# Mutating a minibinder against an ART-PolyVal-like domain

The target is an ART-PolyVal-like domain-containing protein from Phyllobacteriaceae.

Target sequence: MSESDNIVIGYHGSYREITQFSALRYEGVGGIYFTLAADVAWSYAKDAYIDEDNVPTVMTASLRIRKPFPMTGIESQELTIERIAELKAQGYDAVYGMTAPGEEVVEVAVFDPDQIEITAVEARSEPEPSLPRF

Starting binder sequence: SSEEFIKLLEALEKQFELLKERRKNEEGTVKGLVAQIKANDPELSDKKAEKLAKKMFKKQPEVWDSALRKKLKEAIEAQ

Folding the sequences together gives this model.
């Protein structure tokens, strides 16, 4: 089952609409990152505000994933071109980012823009509810 | 169950150790975030991309910590 194509719904929060994600990974850039929760994406979009002209925006995408490699979200942010090439050579087409080893996946990075189908775009200036706290 | 609670505490401890190591590699991590941002918006200036990357660097631990804290809270309330 983990080696079958799966559709994962992911969200990407940004300072503006991204109409086509890029996989220009020749400079040591990791994969193309999505969160699995819309409210998390909105939290990123709100904090991505770097100019008055920015509009917090969340893209919803269907991600086609055949064989994800599990790691922590922290580790996934330090992927190199060499590491991604190694993972691809082993048949992996994505990484799953867990909050800690053995915990739930909260982020996904895909290696190829062809895996991404943007299905919705929402731009807002009104804040979303904050993440739950203890 | 007490077993699940203990596993969650161990997960929090491991996450804390990973975050400590991440802070030591801030420059490298921010550089990677800049590259990610510019891959999706090549016309964004380097200065703006770095500013955003630094914001993301600070934000990501809050997201990861909040997810584990939520599970711990649910485990406590189940008792």
């Amino acid at each position: 089952m983990s080696e079958s194509d799966n559709i994962v719904i992911g969200y990407h929060g940004s300072y503006r609409e991204i109409t086509q994600f890029s996989a220009l990974r020749y400079e040591g850039v990791g994969g193309i990152y999505f969160t699995l929760a819309a409210d998390v994406a909105w939290s990123y979009a709100k904090d991505a505000y770097i100019d008055e002209d920015n509009v917090p925006t969340v893209m919803t995408a269907s991600l086609r994933i055949r064989k994800p490699f599990p790691m922590t979200g922290i580790e996934s942010q330090e992927l190199t071109i060499e590491r991604i090439a190694e993972l691809k050579a082993q048949g992996y087409d994505a990484v799953y980012g867990m909050t800690a080893p053995g915990e739930e996946v909260v982020e996904v990075a895909v290696f190829d823009p062809d895996q991404i189908e943007i299905t919705a775009v929402e731009a807002r200036s009104e804040p979303e509810p904050s993440l739950p706290r203890f | 169950s007490s077993e699940e609670f203990i596993k969650l505490l161990e997960a929090l401890e491991k996450q804390f150790e990973l975050l400590k190591e991440r802070r030591k590699n801030e420059e490298g991590t921010v550089k990677g975030l800049v590259a990610q941002i510019k891959a999706n918006d090549p016309e964004l200036s380097d200065k703006k991309a770095e500013k955003l990357a630094k914001k993301m660097f600070k934000k990501q631990p809050e997201v990861w910590d909040s997810a584990l804290r939520k599970k711990l809270k649910e485990a406590i309330e189940a008792q």

Every structure here is computed, and every gain, loss or lack of change in stability is an estimate rather than a measurement.

## Asp41 to Lys

Changing the binder's Asp41 to Lys is predicted to destabilize the complex severely. From a loop, Asp41 packs against and hydrogen-bonds to the target's Tyr15 and forms a salt bridge with its Arg16. With lysine, no reliable binding arrangement emerges, plausibly because a positive charge now faces the arginine. The starting design remains the current lead.

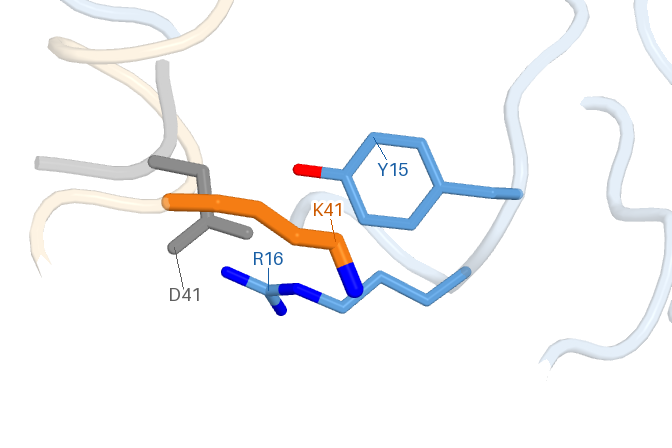
Asp41 to Lys, overlaid on the earlier design's pose near Tyr15 and Arg16, with the old side chain gray, the new one orange and target residues blue. Here and below, any dashes link polar atoms that lie close in one sampled model; the text follows the consensus of the predictions, so the two can differ.

## Leu52 to Met

Replacing Leu52 with Met, in the binder's third helix, leaves predicted stability about the same. Both side chains rest against the target's Tyr15 and Ala48, suggesting that either hydrophobic shape fits this patch. Leucine stays.

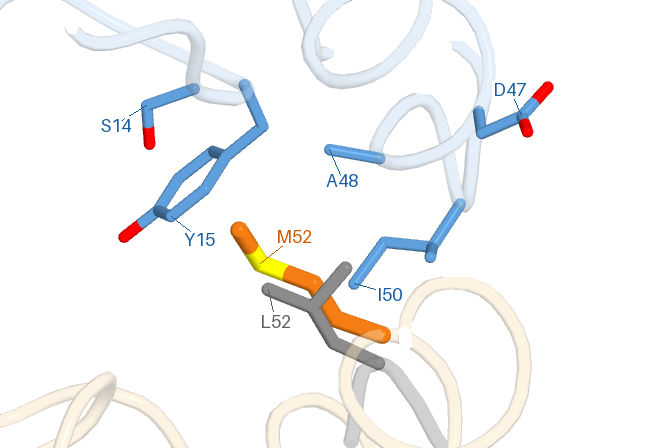
Leu52 to Met, beside the target's Tyr15, Ala48 and Ile50.

## Met56 to Leu

The mutation Met56 to Leu, also in the third helix, is predicted to stabilize the complex. Methionine has no consistent target contact, whereas leucine packs against the target's Tyr44. Its branched, less flexible side chain may settle more readily on the aromatic ring. Contacts shift elsewhere too, including a new salt bridge from binder Lys7 to target Glu103. This candidate becomes the current lead.

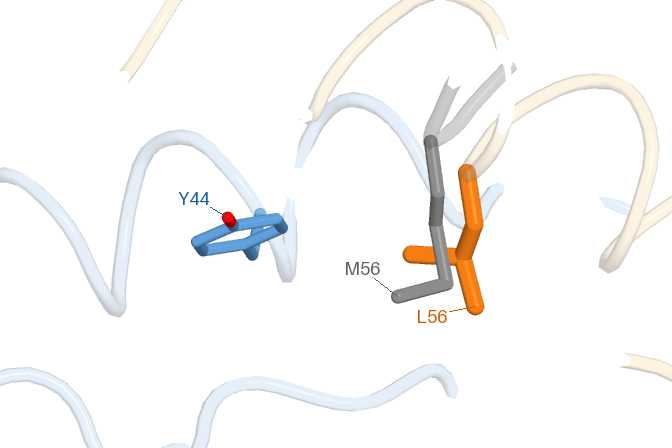
Met56 to Leu, next to the target's Tyr44.

## Glu10 to Lys

Glu10 to Lys, in the binder's first helix, has essentially no predicted effect. Neither residue makes lasting contact with the target, which probably explains why the charge reversal is tolerated. The mutation is not kept.

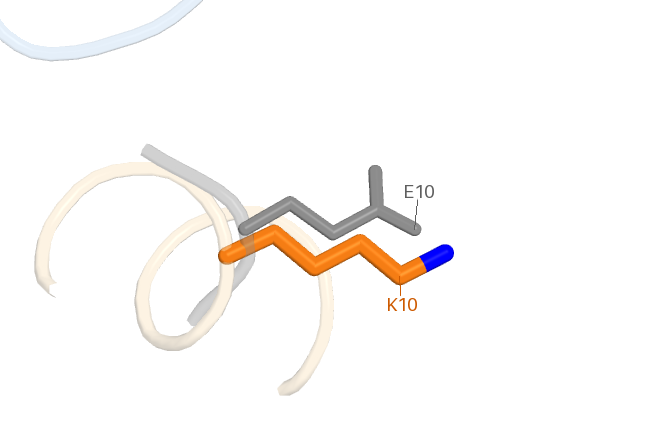
Glu10 to Lys, with no target residue close enough to be drawn.

## Glu4 to Trp, Asp41 to Leu, Lys48 to Leu and Lys55 to Arg

Together, these mutations are predicted to destabilize the complex greatly, and no credible pose remains. In the current lead, Glu4 lies near the target's similarly charged Glu103, and Lys55 packs against its Ala48 and Tyr49. Asp41 and Lys48 form salt bridges with the target's Arg16 and Asp51, respectively, which leucines cannot do. Losing those pairs may contribute, but no mutation can be singled out. All are dropped.

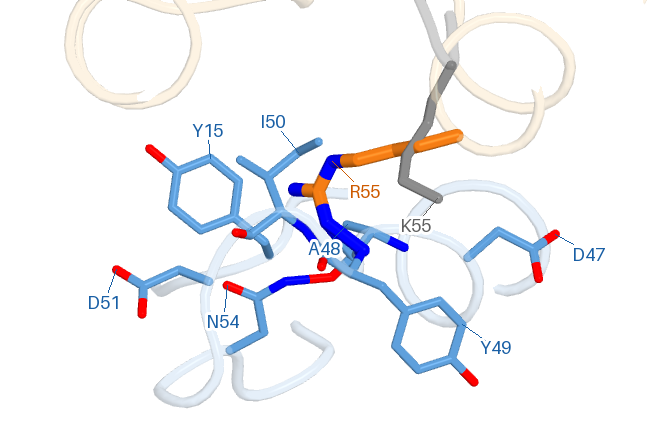
Lys55 to Arg, near the target's Asp47, Ala48 and Tyr49.

## Leu9 to Ala, Glu13 to Leu, Leu18 to Lys and Asp65 to Glu

This combination is predicted to stabilize the complex. Binder positions 9, 13 and 65 have no persistent target contact before or after. In the first helix, Leu18 packs against the target's Ile74 and Glu75, while Lys18 gives up Ile74 and adds a salt bridge to Glu75.

Elsewhere, binder Leu12 gains contact with target Thr99, and the salt bridge from binder Lys7 disappears. The new charge pair may help, but the benefit belongs to the set, which is carried forward whole in the current lead.

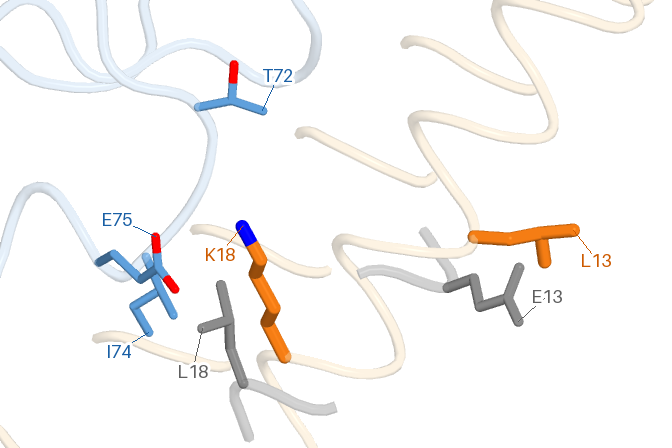
Leu18 to Lys and Glu13 to Leu, shown with the target's Thr72, Ile74 and Glu75.

## Arg22 to Met

Substituting Met for Arg22 in the first helix is predicted to destabilize the complex. Arginine packs against the target's Ile74 and Glu78 and forms a salt bridge with the latter. Methionine retains only Ile74, so hydrophobic contact alone seems insufficient here. Arginine is retained.

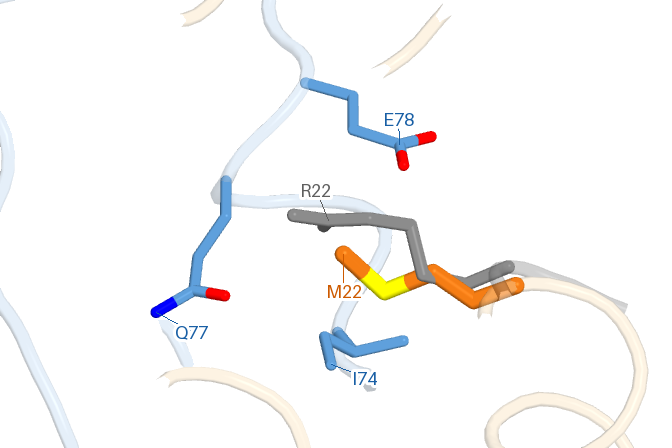
Arg22 to Met, facing the target's Ile74 and Glu78.

## Leu12 to Thr

Predicted stability falls when Leu12, in the first helix, becomes Thr. Leucine lies against the target's Thr99, but the shorter, more polar threonine makes no regular contact. Lost packing is a likely cause, and threonine is also less suited to a helix. The current lead stands.

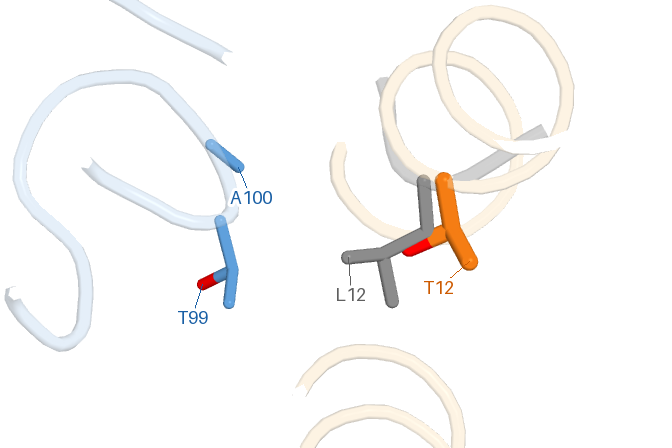
Leu12 to Thr, near the target's Thr99 and Ala100.

## Pro61 to Asn

Pro61 to Asn, in the third helix, is predicted to stabilize the complex. Proline touches the target's Ile74, while asparagine has no sustained target contact, so the gain is not explained by this residue's own contacts.

Removing proline restores a backbone NH and may let the helix adjust. Consistent with that, neighboring Gln60 gains a hydrogen bond to the target's Gln77. Binder Leu33 also meets target Val29, although binder Lys55 loses its contacts. This candidate takes over as the current lead.

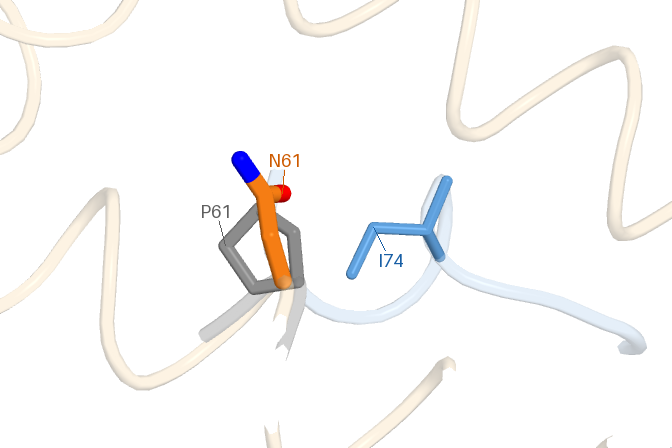
Pro61 to Asn, beside the target's Ile74.

## Lys48 to Glu

The complex is predicted to be about as stable with Glu replacing Lys48 in the third helix. The salt bridge to the target's Asp51 disappears, while packing against its Ile50 persists. That charge pair therefore appears dispensable. With no gain, lysine stays.

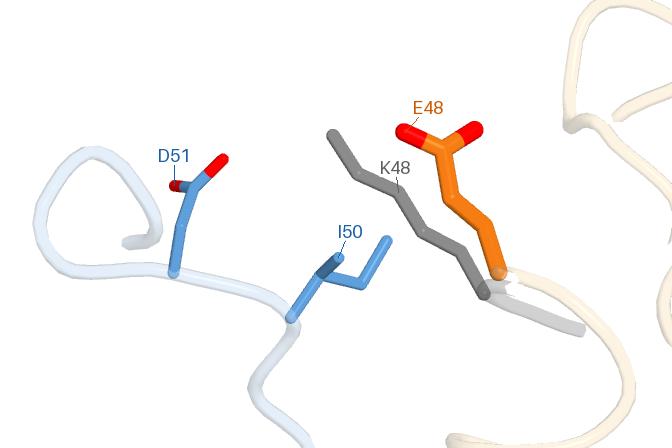
Lys48 to Glu, near the target's Ile50 and Asp51.

## Gln36 to Tyr, Asp41 to Gln, Lys48 to Gln and Lys59 to Thr

As a group, these mutations are predicted to destabilize the complex. In the second helix, Tyr36 still packs against the target's Val29, adds Gly30, and moves the hydrogen bond from the backbone of Val29 to that of Gly31. Gln41 keeps the target's Tyr15 but loses the salt bridge to Arg16. Gln48 and Thr59 make hydrogen bonds in place of salt bridges to the target's Asp51 and Asp47, respectively.

Weaker charge pairing may contribute, as may lost contacts between the second helix and the target's Leu24 and Val29. These effects cannot be separated, and the candidate is set aside.

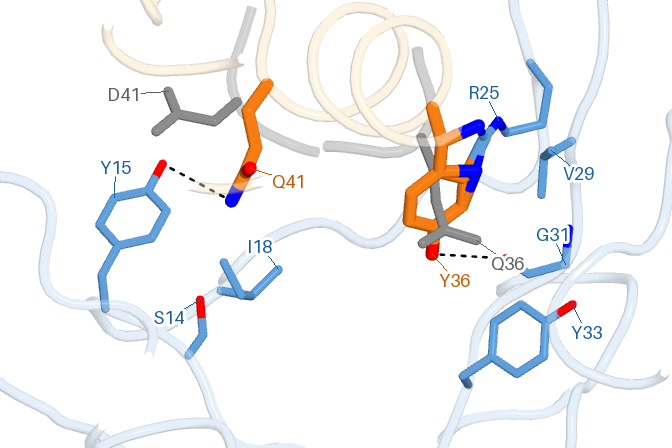
Gln36 to Tyr and Asp41 to Gln, with the target's Tyr15, Val29 and Gly31.

## Leu8 to Met

Leu8 to Met is predicted to be roughly neutral. Either residue packs from the first helix against the target's Glu103, so methionine apparently offers nothing extra. The current lead is unchanged.

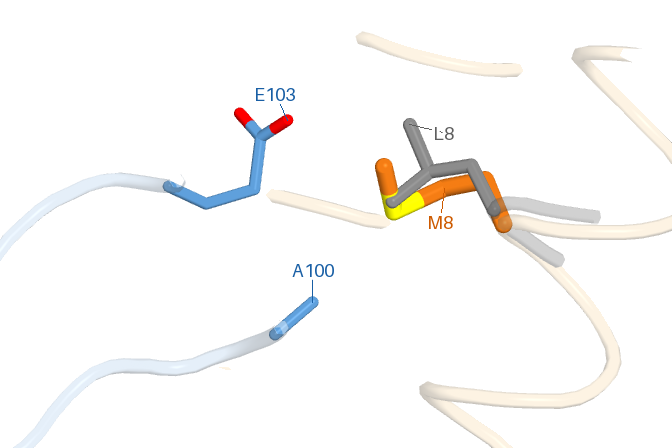
Leu8 to Met, next to the target's Ala100 and Glu103.

## Gln15 to Glu

Turning Gln15 into Glu, in the first helix, makes little difference to predicted stability. Glutamine packs against the target's Thr72 and Gly73. The similarly sized glutamate keeps Thr72 and sits near the target's negative Glu75 without an evident net penalty. The mutation is not adopted.

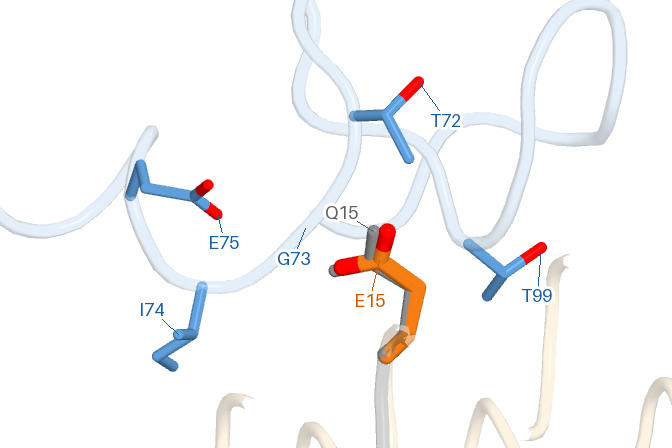
Gln15 to Glu, near the target's Thr72, Gly73 and Glu75.

## Gln15 to Arg

At the same position, Gln15 to Arg is predicted to destabilize the complex. Arginine loses the target's Gly73 but packs against Thr72, hydrogen-bonds to its backbone and forms a salt bridge with Glu75. These contacts do not account for the decline. Since glutamate is tolerated, size may matter more than charge here. Glutamine remains.

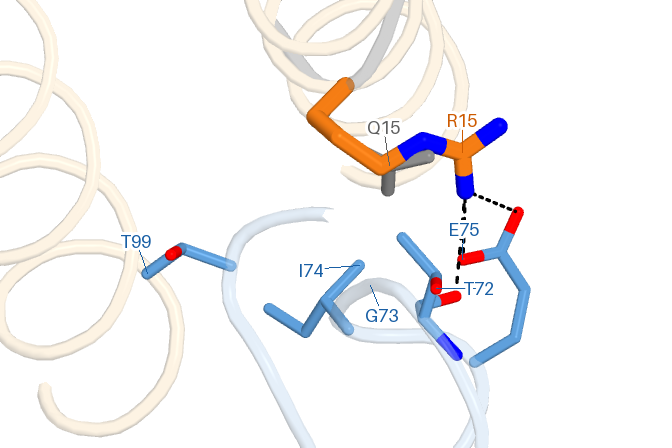
Gln15 to Arg, near the target's Thr72, Gly73 and Glu75.

## Arg22 to Gln

Arg22 to Gln is predicted to destabilize the complex sharply. Like methionine, glutamine keeps the target's Ile74 and loses Glu78, which points to the value of a long, positive side chain. Binder Leu33 and Gln36 also lose contact with the target's Val29, possibly explaining the larger penalty. The current lead keeps arginine.

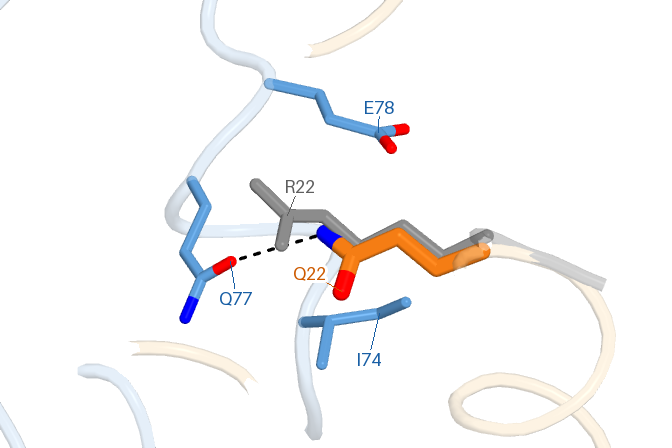
Arg22 to Gln, facing the target's Ile74 and Glu78.

## Gly32 to Asp

Predicted stability is largely unaffected by Gly32 to Asp in the second helix. Glycine makes a backbone hydrogen bond with the target's Val29, whereas aspartate has no dependable contact. Binder Leu33 also leaves Val29, but binder Gln36 picks up the target's Arg25 and Tyr33, and binder Asn40 reaches its Ile18. These exchanges may offset one another. Glycine is kept.

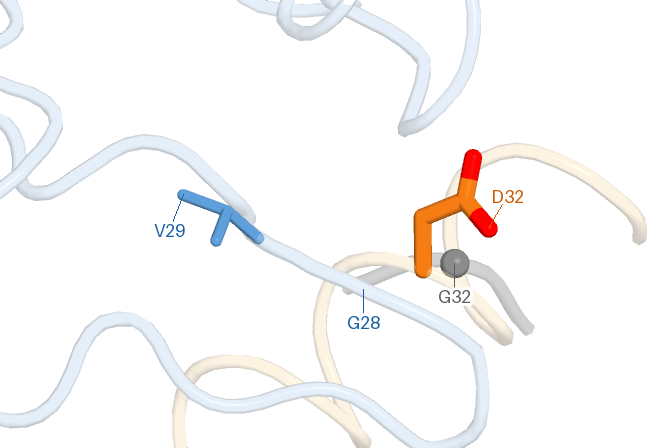
Gly32 to Asp, beside the target's Gly28 and Val29.

## Ala11 to Glu, Gln15 to Arg, Thr29 to Val and Gln60 to Arg

This candidate's mutations are predicted to destabilize the complex. Glu11 packs against the target's Ala100 and Pro101, which alanine only grazes. Position 29 stays at the fringe, near the target's Glu78. Arg15 again engages the target's Thr72 and Glu75. Arg60 trades the target's Tyr44 for Ile74 and hydrogen-bonds to the backbone of Gln77.

Arg15 is unfavorable alone and may contribute here, while the individual effects of the others are unknown. None is carried forward.

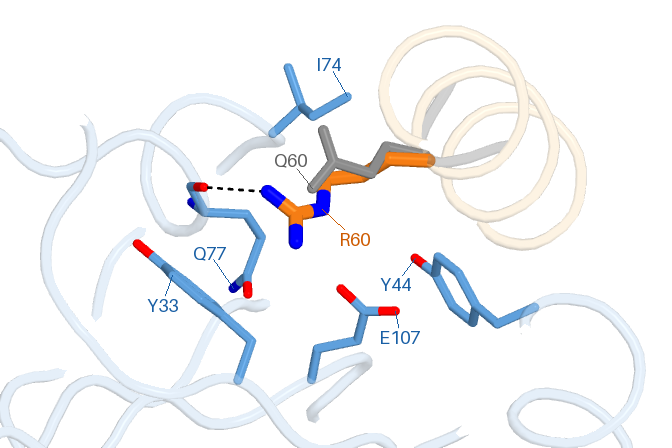
Gln60 to Arg, among the target's Tyr44, Ile74 and Gln77.

## What the predictions favor for this target

The best design is the Pro61 to Asn candidate, which also carries Ala9, Leu13, Lys18, Leu56 and Glu65. Its complex is predicted to be far more stable than the starting one, and its interface is modelled with confidence.

Final binder sequence: SSEEFIKLAEALLKQFEKLKERRKNEEGTVKGLVAQIKANDPELSDKKAEKLAKKLFKKQNEVWESALRKKLKEAIEAQ

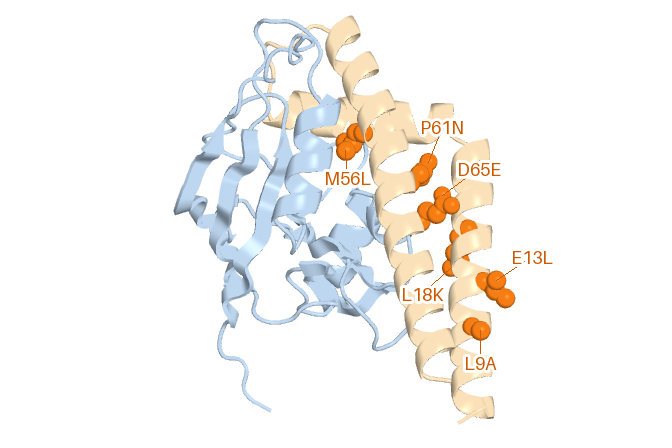
The whole final complex, with the target pale blue, the binder pale orange and side chains that differ from the start as orange spheres.

The predictions favor an acidic residue at binder position 41, facing the target's Tyr15 and Arg16, and arginine at position 22, spanning its Ile74 and Glu78. They also favor hydrophobic packing: leucine at 12 against the target's Thr99, leucine at 56 against its Tyr44, and leucine or methionine at 52 against its Tyr15 and Ala48. Asparagine is preferred to proline at 61.

In the final model, binder Trp64 lies against the target's Ile74, Gln77, Met98 and Val106, while binder Lys59 and Lys71 pair with its Asp47 and Glu103. None of these binder residues is mutated alone, so their importance is inferred from the structure.

Binder positions 8, 10, 32 and 48 tolerate the substitutions tried. The changes to avoid are a positive charge at 41, a neutral replacement at 22, threonine at 12 and arginine at 15, where glutamine or glutamate is predicted to serve better despite arginine's added salt bridge.